# Editing a minibinder against a putative DNA-invertase

A surface that mixes small hydrophobic side chains with arginines poses a double problem. A binder has to cover the nonpolar parts closely while accommodating long, charged groups that are costly to remove from water. Such a site was the target here, on the putative DNA-invertase from lambdoid prophage Rac, from Cupriavidus. All structures and binding effects below were computed, so they are plausible estimates rather than measurements.

Target sequence: MPTHIYTNQAGNLGEFETECVKLDAEGFVVDFGLAWWERVPIAMPALERPRMQQMLRRLRPGDTVVTFHLRNLGASLREVLGTVARLRTLGVRLLCIEAGNADLTVTDSPVCRALEAANALEQSTRSARMKASAEQAAQRGARLGRRPALPQGTQDDVREALRQGTSVSELARRLQVSRQTIMRIRDAQR

Starting binder: MSDDDEDERFARFVRRFKASLRRAFRRFREENGEDSDDDDEYDEYLADVYADLGALLAELASQ

Co-folded model of the target and the binder:
């Protein structure tokens, strides 16, 4: 059965060949004609990546895909599970080396159950973060309603300090505003 | 291995993964402020969580 290798962690052939040596040492038969390596921004959805799409078109039922890290499959566990589901639908196995060579496509396995639970926990934590951020912004908005936004002179001073090398984080601390506020001032055109 | 043993291993996985997530979220808030909504910055703190997850999954896979 053909074995495909996928990674989004190798920007050149040398980096990818290093990973292939590890696979060979673990007993995997590697066909370099079925090796898919790239380094695109992780924010690009995994199923839209050029080399991922090429691999998906070549996969046939019974094939195996091997990857080193869960993050090769997406930026969040929701996305990772979406990529796993697509591969499962194609009838392929997906082995993840950092997960002990576990086949992520096997339903009802302890690993699959754990991944689904981990995804639910990650989403709950992300939702709690978003709620806390919205509450703090609303409280800051109420205080700003009694006072104007940062004056233009202060914003100019912020831009000058950034040009001089002062960090976003330091300015946020000094002015008692979020890093996001400083970045908005930085990114505003003049 | 009994079904009770597998349920205990799963419960241990959930506790340990939750602890890893809480640590990452706490660090993110402490360094970026409680009102930050920067998902890209938050995702940087998840790198350690994904490493922990890999190790925890490997334990489950080993039986």
């Amino acid at each position: 059965m053909p074995t495909h290798i996928y990674t989004n962690q190798a920007g050149n052939l040398g980096e990818f060949e290093t990973e292939c040596v590890k696979l060979d040492a673990e007993g995997f038969v590697v066909d370099f004609g079925l090796a898919w390596w790239e380094r695109v921004p992780i924010a690009m959805p995994a199923l839209e990546r050029p080399r991922m799409q090429q691999m998906l078109r070549r996969l046939r039922p019974g094939d195996t895909v091997v990857t080193f890290h869960l993050r090769n499959l997406g930026a969040s566990l929701r996305e990772v599970l979406g990529t796993v589901a697509r591969l499962r639908t194609l009838g392929v196995r997906l082995l993840c080396i950092e997960a002990g060579n576990a086949d992520l496509t096997v339903t009802d396995s302890p690993v699959c159950r754990a991944l689904e639970a981990a995804n639910a926990l990650e989403q709950s934590t992300r939702s709690a973060r978003m709620k806390a951020s919205a509450e703090q912004a609303a409280q800051r908005g109420a205080r700003l309603g009694r006072r104007p936004a940062l004056p233009q002179g202060t914003q100019d001073d912020v831009r000058e300090a950034l040009r001089q090398g002062t960090s976003v984080s330091e300015l946020a601390r000094r002015l008692q505003v979020s890093r996001q506020t400083i970045m908005r001032i930085r990114d505003a055109q003049r | 291995m009994s079904d009770d043993d597998e349920d205990e291993r799963f419960a241990r996985f959930v506790r340990r993964f939750k602890a890893s997530l809480r640590r990452a979220f706490r660090r993110f808030r402490e360094e970026n402020g409680e009102d930050s909504d920067d998902d890209d910055e938050y995702d940087e703190y998840l790198a350690d969580v994904y490493a922990d997850l890999g190790a925890l999954l490997a334990e489950l896979a080993s039986q």

The binder had two helices joined by an acidic loop. Its Phe10, Phe13, Phe17, Leu53 and Leu57 lay on nonpolar target residues, including Leu77, Ala114, Leu115 and Leu121. Its Asp35, Asp39 and Asp43 formed salt bridges with target arginines.

Each variant was compared with the baseline, the best design up to that point. Residues belong to the binder unless marked as the target's.

## Serine 36 to asparagine, tyrosine 42 to phenylalanine, aspartate 43 to asparagine

This variant was predicted to improve binding and became the baseline. In the second helix, Asn43 exchanged a salt bridge with target Arg126 for a hydrogen bond, while adding a backbone hydrogen bond with target Arg71 and packing on target Ala75. A neutral amide may suit this partly nonpolar spot better than a carboxylate.

Phe42 kept the tyrosine's packing on target Arg126 and Arg129, and the backbone hydrogen bond at loop position 36 moved from target Ser133 to Arg129. No single edit could be credited.

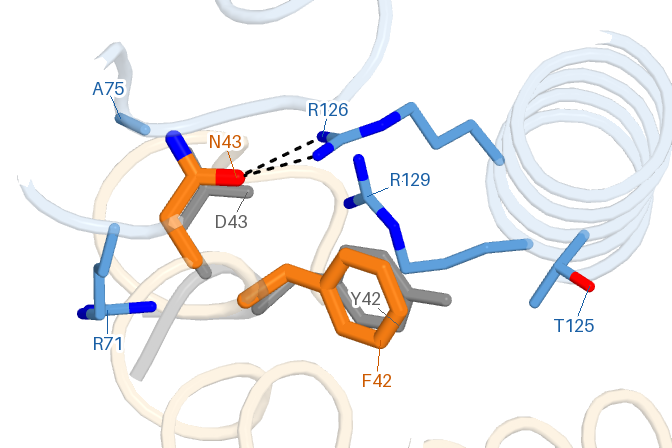
Aspartate 43 to asparagine and tyrosine 42 to phenylalanine near target Arg71, Ala75, Arg126 and Arg129, with old side chains gray, new ones orange and target residues blue. Each close-up shows one of several predicted models, with close polar atoms joined by dashes; the description keeps to bonds found in a majority of the models.

## Phenylalanine 13 to glutamate, aspartate 39 to arginine

Binding was predicted to be severely impaired, and no reliable bound structure emerged. Phe13, in the first helix, had covered target Ala114, while Asp39 had paired with target Arg126 and Arg129. A charge on the nonpolar face and an arginine facing other arginines were both plausible causes.

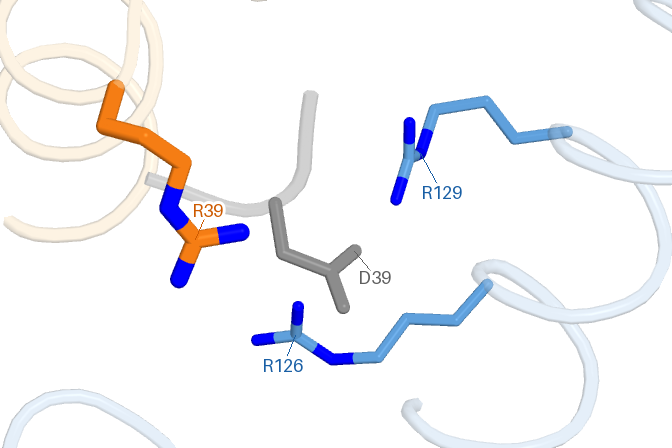
Aspartate 39 to arginine near target Arg126 and Arg129, with the variant superimposed on the baseline pose.

## Glutamate 44 to glutamine, leucine 46 to proline, alanine 61 to glutamate

These edits were computed to be highly unfavorable. All three positions, in the second helix, had only grazed the target. Gln44 still did, Pro46 made no lasting contact, and Glu61 packed on target Ala102. The binder shifted, pulling Phe17 off target Leu121 and Phe28 off target Arg129. Proline lacks the backbone NH that a helix needs, so distortion was a likely explanation.

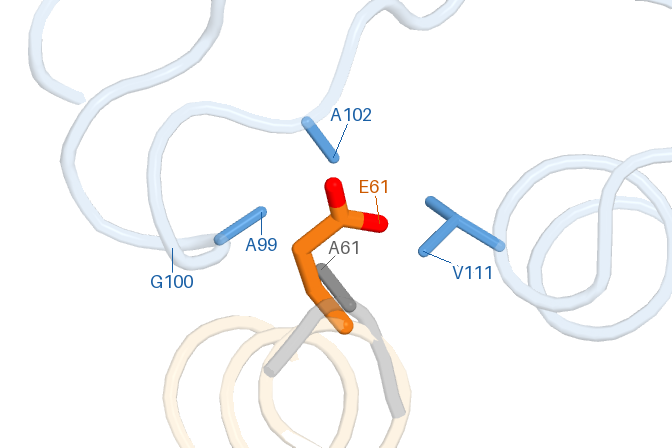
Alanine 61 to glutamate near target Ala99, Ala102 and Val111.

## Leucine 21 to methionine, leucine 46 to tyrosine, glycine 54 to isoleucine

The prediction was a large impairment of binding. Met21 packed on target Glu122 and Thr125, where leucine had met target Leu121 and Glu122, and Tyr46 remained marginal. Ile54 added packing on target Leu70 and Glu98, but the loop lost hydrogen bonds and Asp35's salt bridge with target Arg140. Extra bulk where glycine had been may have nudged the binder out of place.

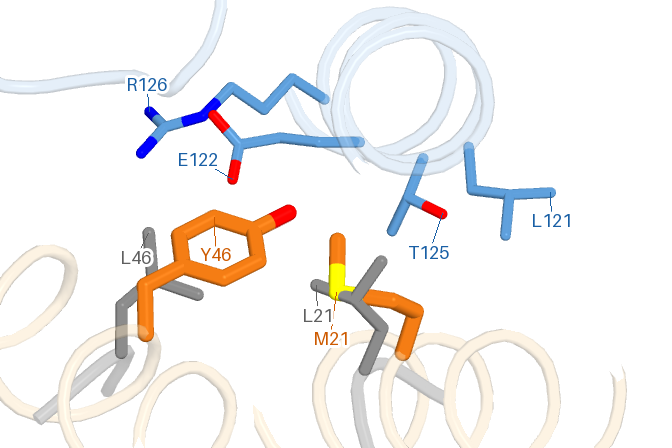
Leucine 21 to methionine and leucine 46 to tyrosine near target Leu121, Glu122, Thr125 and Arg126, with the old binder superimposed on the new pose.

## Phenylalanine 28 to tyrosine, leucine 60 to isoleucine

The pair was computed to be unfavorable. Near the binder's C-terminus, Ile60 gained packing on target Pro110 and Val111, but Tyr28 largely withdrew from target Arg129. Backbone hydrogen bonds from the loop disappeared, as did Asp7's salt bridge with target Arg113. The added hydroxyl may have unsettled the region where the first helix approached the loop.

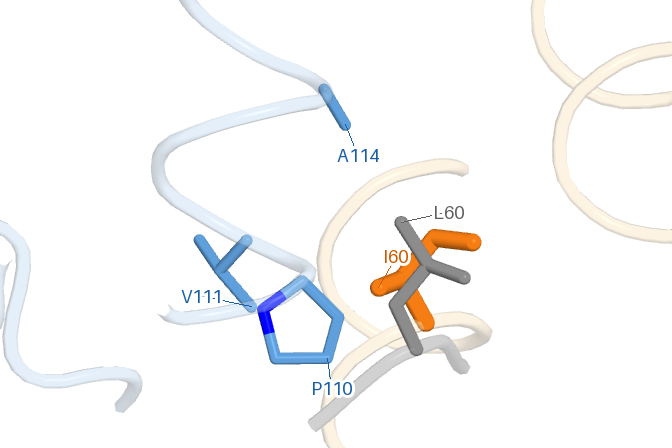
Leucine 60 to isoleucine near target Pro110, Val111 and Ala114.

## Glutamate 6 to isoleucine, phenylalanine 28 to serine

Predicted binding was greatly impaired. Ile6 lost the glutamate's faint contact with target Pro110 and Arg113, and Ser28 scarcely reached target Arg129. The Asp7 salt bridge and loop hydrogen bonds were again lost, suggesting that the Phe28 ring helped position its surroundings, although its effect was not isolated.

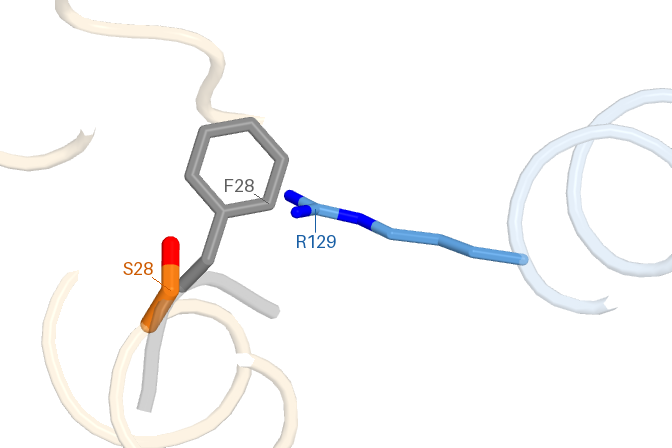
Phenylalanine 28 to serine near target Arg129.

## Aspartate 7 to glycine, valine 14 to aspartate, asparagine 36 to aspartate

This combination was predicted to impair binding. Gly7 gave up the salt bridge with target Arg113, while Asp36 retained the backbone hydrogen bond with target Arg129. Asp14, like valine, only brushed target Leu121, but it put a charge beside a hydrophobic side chain. Glycine and aspartate are also poor helix formers and may have loosened the first helix.

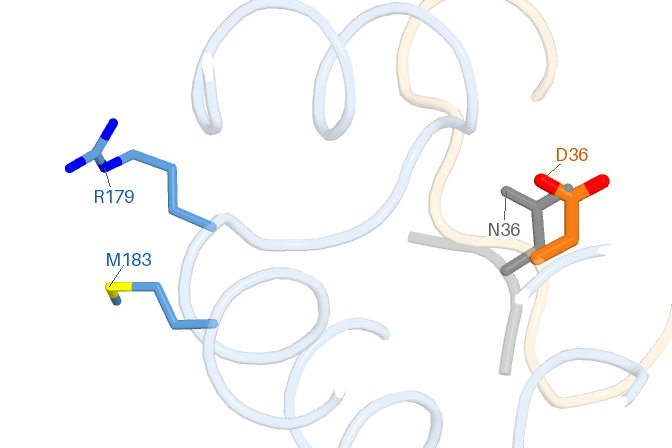
Asparagine 36 to aspartate near target Arg179 and Met183.

## Aspartate 7 to alanine, valine 14 to alanine, lysine 18 to glutamine

Binding was predicted to be essentially unchanged, so the baseline stayed. Ala7 could not pair with target Arg113, but neighboring Glu6 took over. Ala14 remained peripheral, and Gln18 packed on target Leu121 as lysine had. Asp7 thus appeared dispensable, at least with a helix-friendly replacement and another acid nearby.

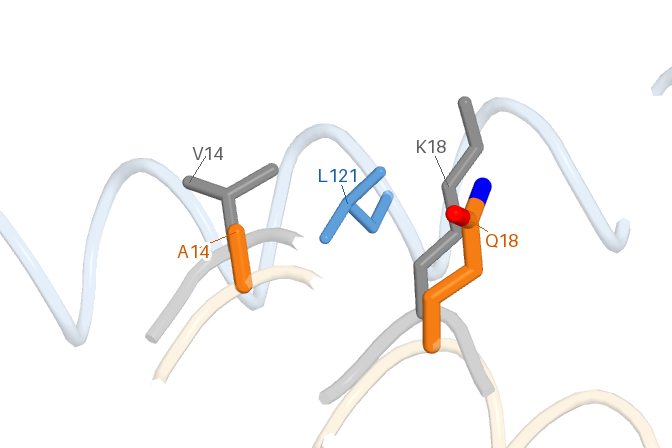
Lysine 18 to glutamine and valine 14 to alanine near target Leu121.

## Aspartate 37 to leucine, aspartate 40 to glycine, asparagine 43 to phenylalanine

The variant was computed to be unfavorable. Phe43 packed on target Ile42, Arg71 and Ala75, but lacked asparagine's hydrogen bonds. In the loop, Leu37 lost the backbone hydrogen bond with target Arg129 and most contact with target Met130, while Gly40 gave up only a glancing contact. The new nonpolar packing apparently did not repay the lost polar interactions.

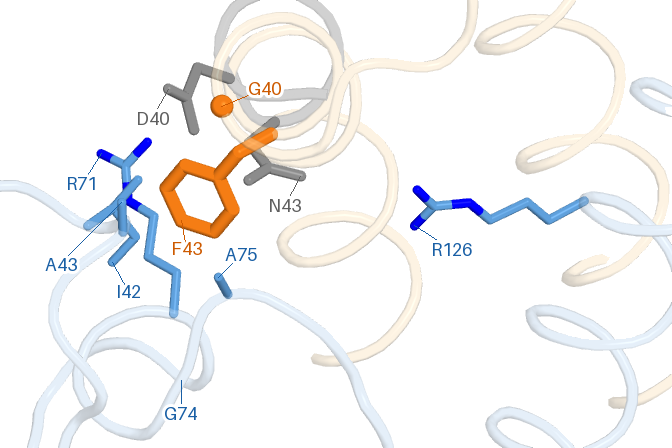
Asparagine 43 to phenylalanine and aspartate 40 to glycine near target Ile42, Ala43, Arg71, Ala75 and Arg126.

## Phenylalanine 10 to aspartate, phenylalanine 28 to serine

Removing these rings was predicted to impair binding. Phe10 had covered target Arg113, Ala114 and Ala117, and Phe28 had rested on target Arg129. Neither replacement held a contact, and the binder shifted. Even with an arginine nearby, aspartate seemed a poor substitute for a broad hydrophobic surface, though the serine edit could explain the outcome too.

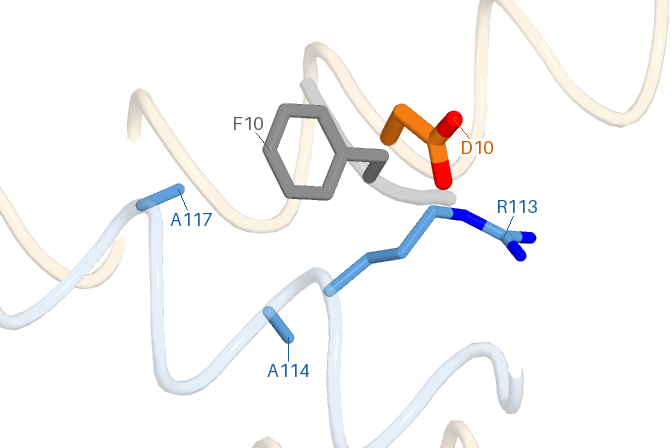
Phenylalanine 10 to aspartate near target Arg113, Ala114 and Ala117.

## Phenylalanine 25 to valine, aspartate 39 to glutamate

These edits were computed to be favorable and were carried into a new baseline. At the start of the second helix, Glu39 preserved the salt bridges with target Arg126 and Arg129 and added packing on target Met130, probably through its extra methylene group.

Val25 surrendered the ring's packing on target Arg129 and only grazed target Thr125. In the loop, the backbone hydrogen bond with target Ser133 passed from Asp35 to Asn36, and Asp35 gained packing on target Ala137. The longer acid, the smaller hydrophobe or both may have helped the loop settle.

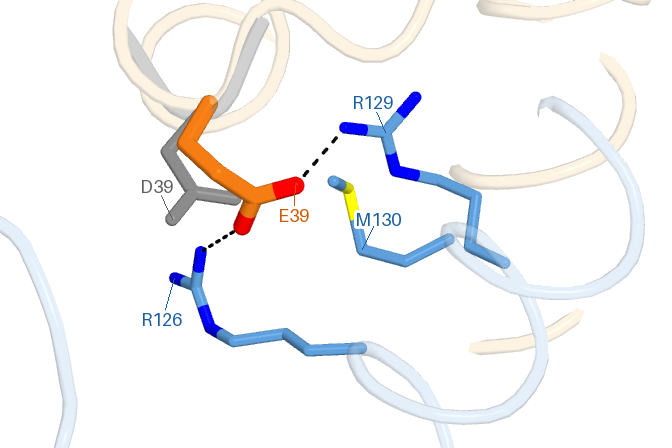
Aspartate 39 to glutamate near target Arg126, Arg129 and Met130.

## Aspartate 4 to alanine, valine 14 to leucine, lysine 18 to glutamine

The computed effect was neutral, and the edits were not kept. Position 4 stayed clear of the target, and Gln18 again matched lysine's packing on target Leu121. The longer Leu14 reached target Ala117, but this added contact brought no evident benefit.

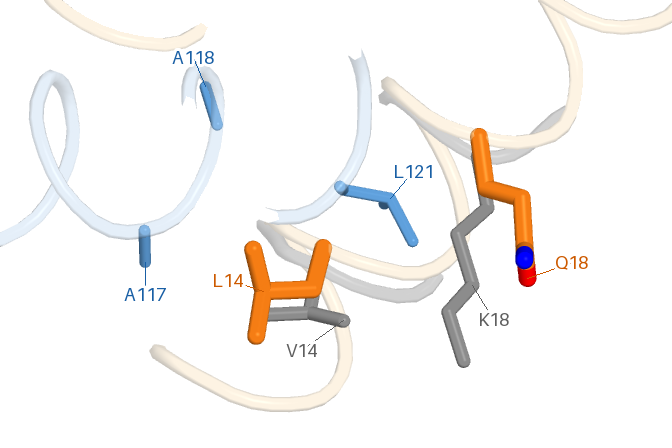
Valine 14 to leucine and lysine 18 to glutamine near target Ala117, Ala118 and Leu121.

## Valine 14 to leucine, alanine 47 to glycine

Predicted binding stayed about level, leaving the baseline in place. Leu14 again packed on target Ala117, while Gly47, in the second helix, lost most of alanine's contact with target Arg71. Either both changes mattered little or they canceled.

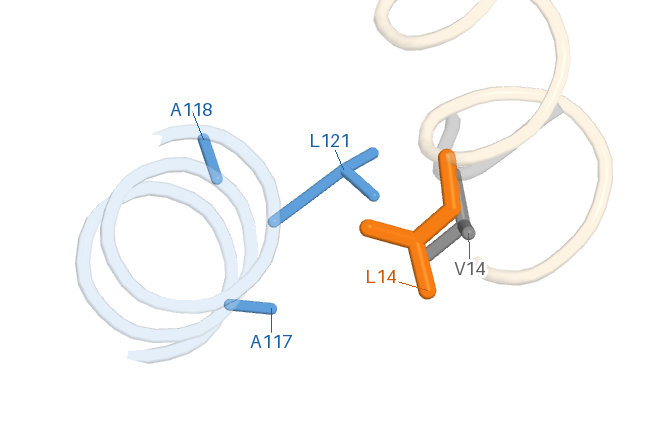
Valine 14 to leucine near target Ala117, Ala118 and Leu121.

## Alanine 51 to arginine, leucine 60 to isoleucine

No appreciable change in binding was predicted, and neither edit was retained. Arg51 stayed at the fringe of target Glu98 without forming a salt bridge. Ile60 packed on target Pro110 and Val111, while Leu57 moved from target Val111 and Leu115 to Ala114, so packing was mostly redistributed. This tolerance of Ile60 pointed toward Tyr28 as the earlier liability, although the baseline had since changed.

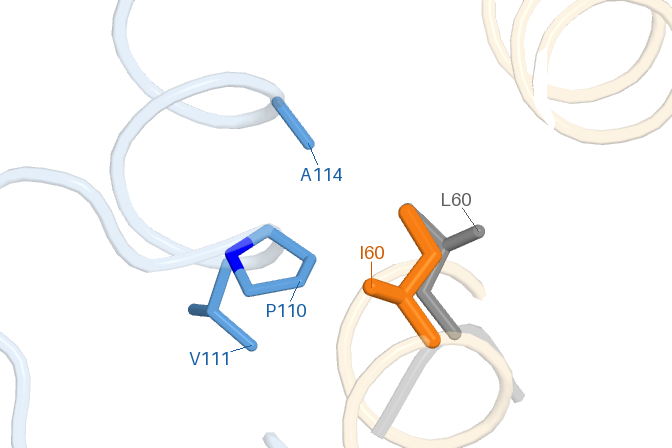
Leucine 60 to isoleucine near target Pro110, Val111 and Ala114.

## Aspartate 7 to serine, aspartate 35 to isoleucine, asparagine 43 to histidine

Together, these edits were predicted to impair binding. Ser7 lost the salt bridge with target Arg113. Ile35 kept the packing on target Gln136 and Ala137 and took the backbone hydrogen bond with target Ser133, but could not pair with target Arg140. His43 hydrogen-bonded with target Arg71 and the Ala75 backbone, but no longer with Arg126. Leaving these arginines without their partners was a plausible cost.

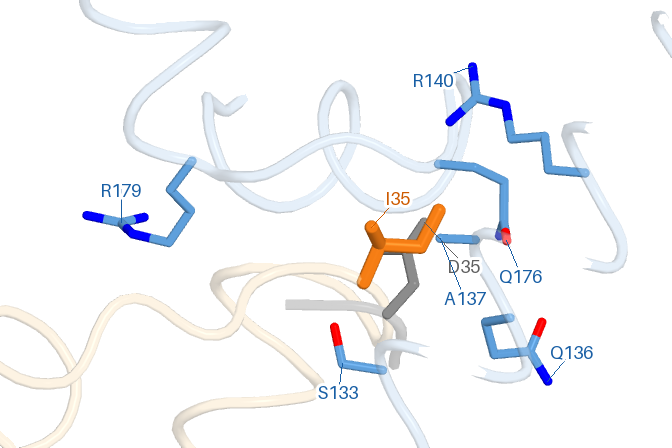
Aspartate 35 to isoleucine near target Ser133, Gln136, Ala137 and Arg140.

## Phenylalanine 42 to valine, leucine 57 to phenylalanine

This pair was computed to be strongly unfavorable, with no dependable binding pose. Phe42 had lain against target Arg126 and Arg129, and Leu57 had fitted among target Ala99, Val111 and Leu115. Valine may have been too small for the first site, or phenylalanine too bulky for the second.

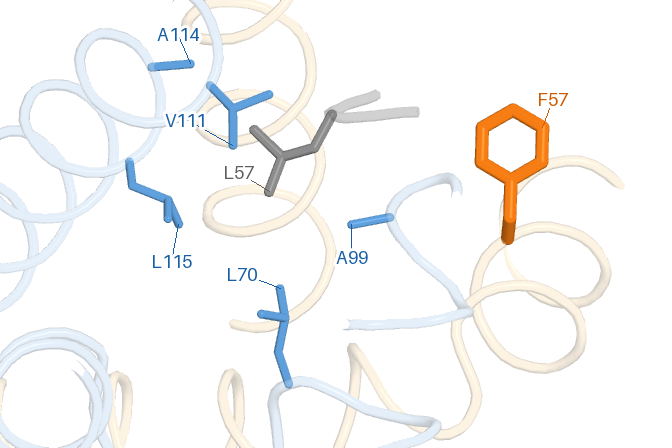
Leucine 57 to phenylalanine near target Leu70, Ala99, Val111 and Leu115, with the variant superimposed on the baseline pose.

## Phenylalanine 10 to leucine, valine 14 to leucine, arginine 16 to glutamate

The variant was predicted to bind about as well as the baseline and did not replace it. Leu10 kept only the packing on target Ala114, but Leu14 covered target Ala117 and Glu6 paired with target Arg113. Position 16 remained outside the interface. A smaller hydrophobe at position 10 thus seemed tolerable when neighbors filled in.

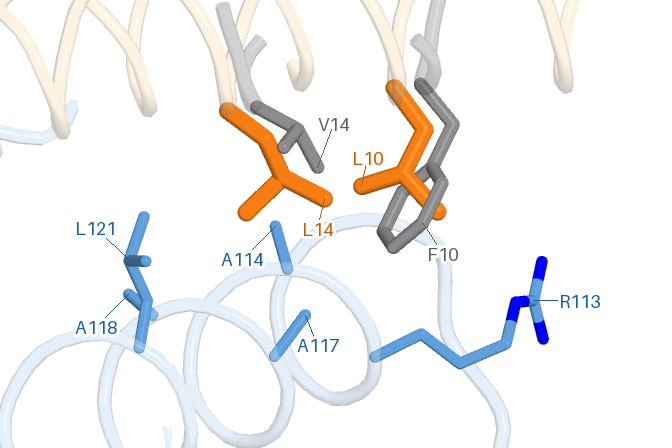
Phenylalanine 10 to leucine and valine 14 to leucine near target Arg113, Ala114, Ala117 and Leu121.

## The resulting design

The best design carried five edits: phenylalanine 25 to valine, serine 36 to asparagine, aspartate 39 to glutamate, tyrosine 42 to phenylalanine and aspartate 43 to asparagine. It was predicted to bind far better than the starting binder, with a confidently modelled interface.

Final binder: MSDDDEDERFARFVRRFKASLRRAVRRFREENGEDNDDEDEFNEYLADVYADLGALLAELASQ

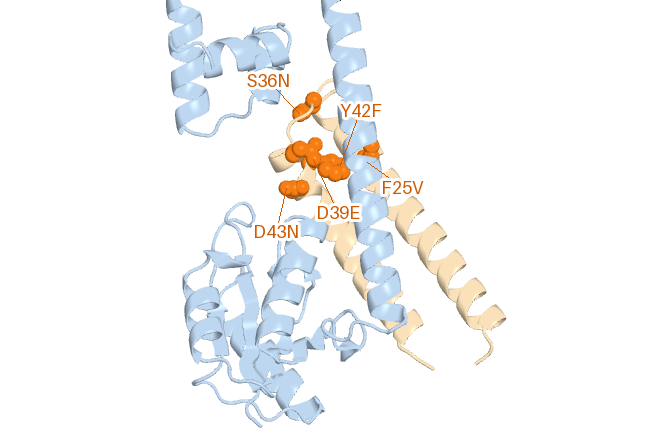
The final complex, with the target pale blue, the binder pale orange and side chains that differ from the start as orange spheres.

## What this target wants from a binder

The predictions favored hydrophobic side chains at binder positions 10, 13, 17, 53 and 57, covering the target's nonpolar patch around Leu77, Ala114, Leu115 and Ala118. Beside them, Tyr50 packed on the target and hydrogen-bonded with its Glu122 and Leu77 backbone. Positions 17, 50 and 53 were never edited, so their importance rested on contacts alone.

In the arginine-rich region, the favored arrangement was Glu39 and an aromatic residue at 42 against target Arg126 and Arg129, with Asp35 facing target Arg140. A neutral amide at 43 linked target Arg71 and Arg126, while Asn36 and Asp37 supplied backbone hydrogen bonds. Every variant that replaced Phe28 was computed to be unfavorable, whereas position 25 accepted a smaller hydrophobe.

Because edits came in groups, the cautions remained inferences. The predictions argued against acids at 10, 13 or 14, a positive charge at 39, proline within a helix, added bulk at 54 or 57, and trading polar contacts at 35, 37 or 43 for hydrophobic ones. Extra packing at the edges, as at 14 and 60, brought no predicted gain.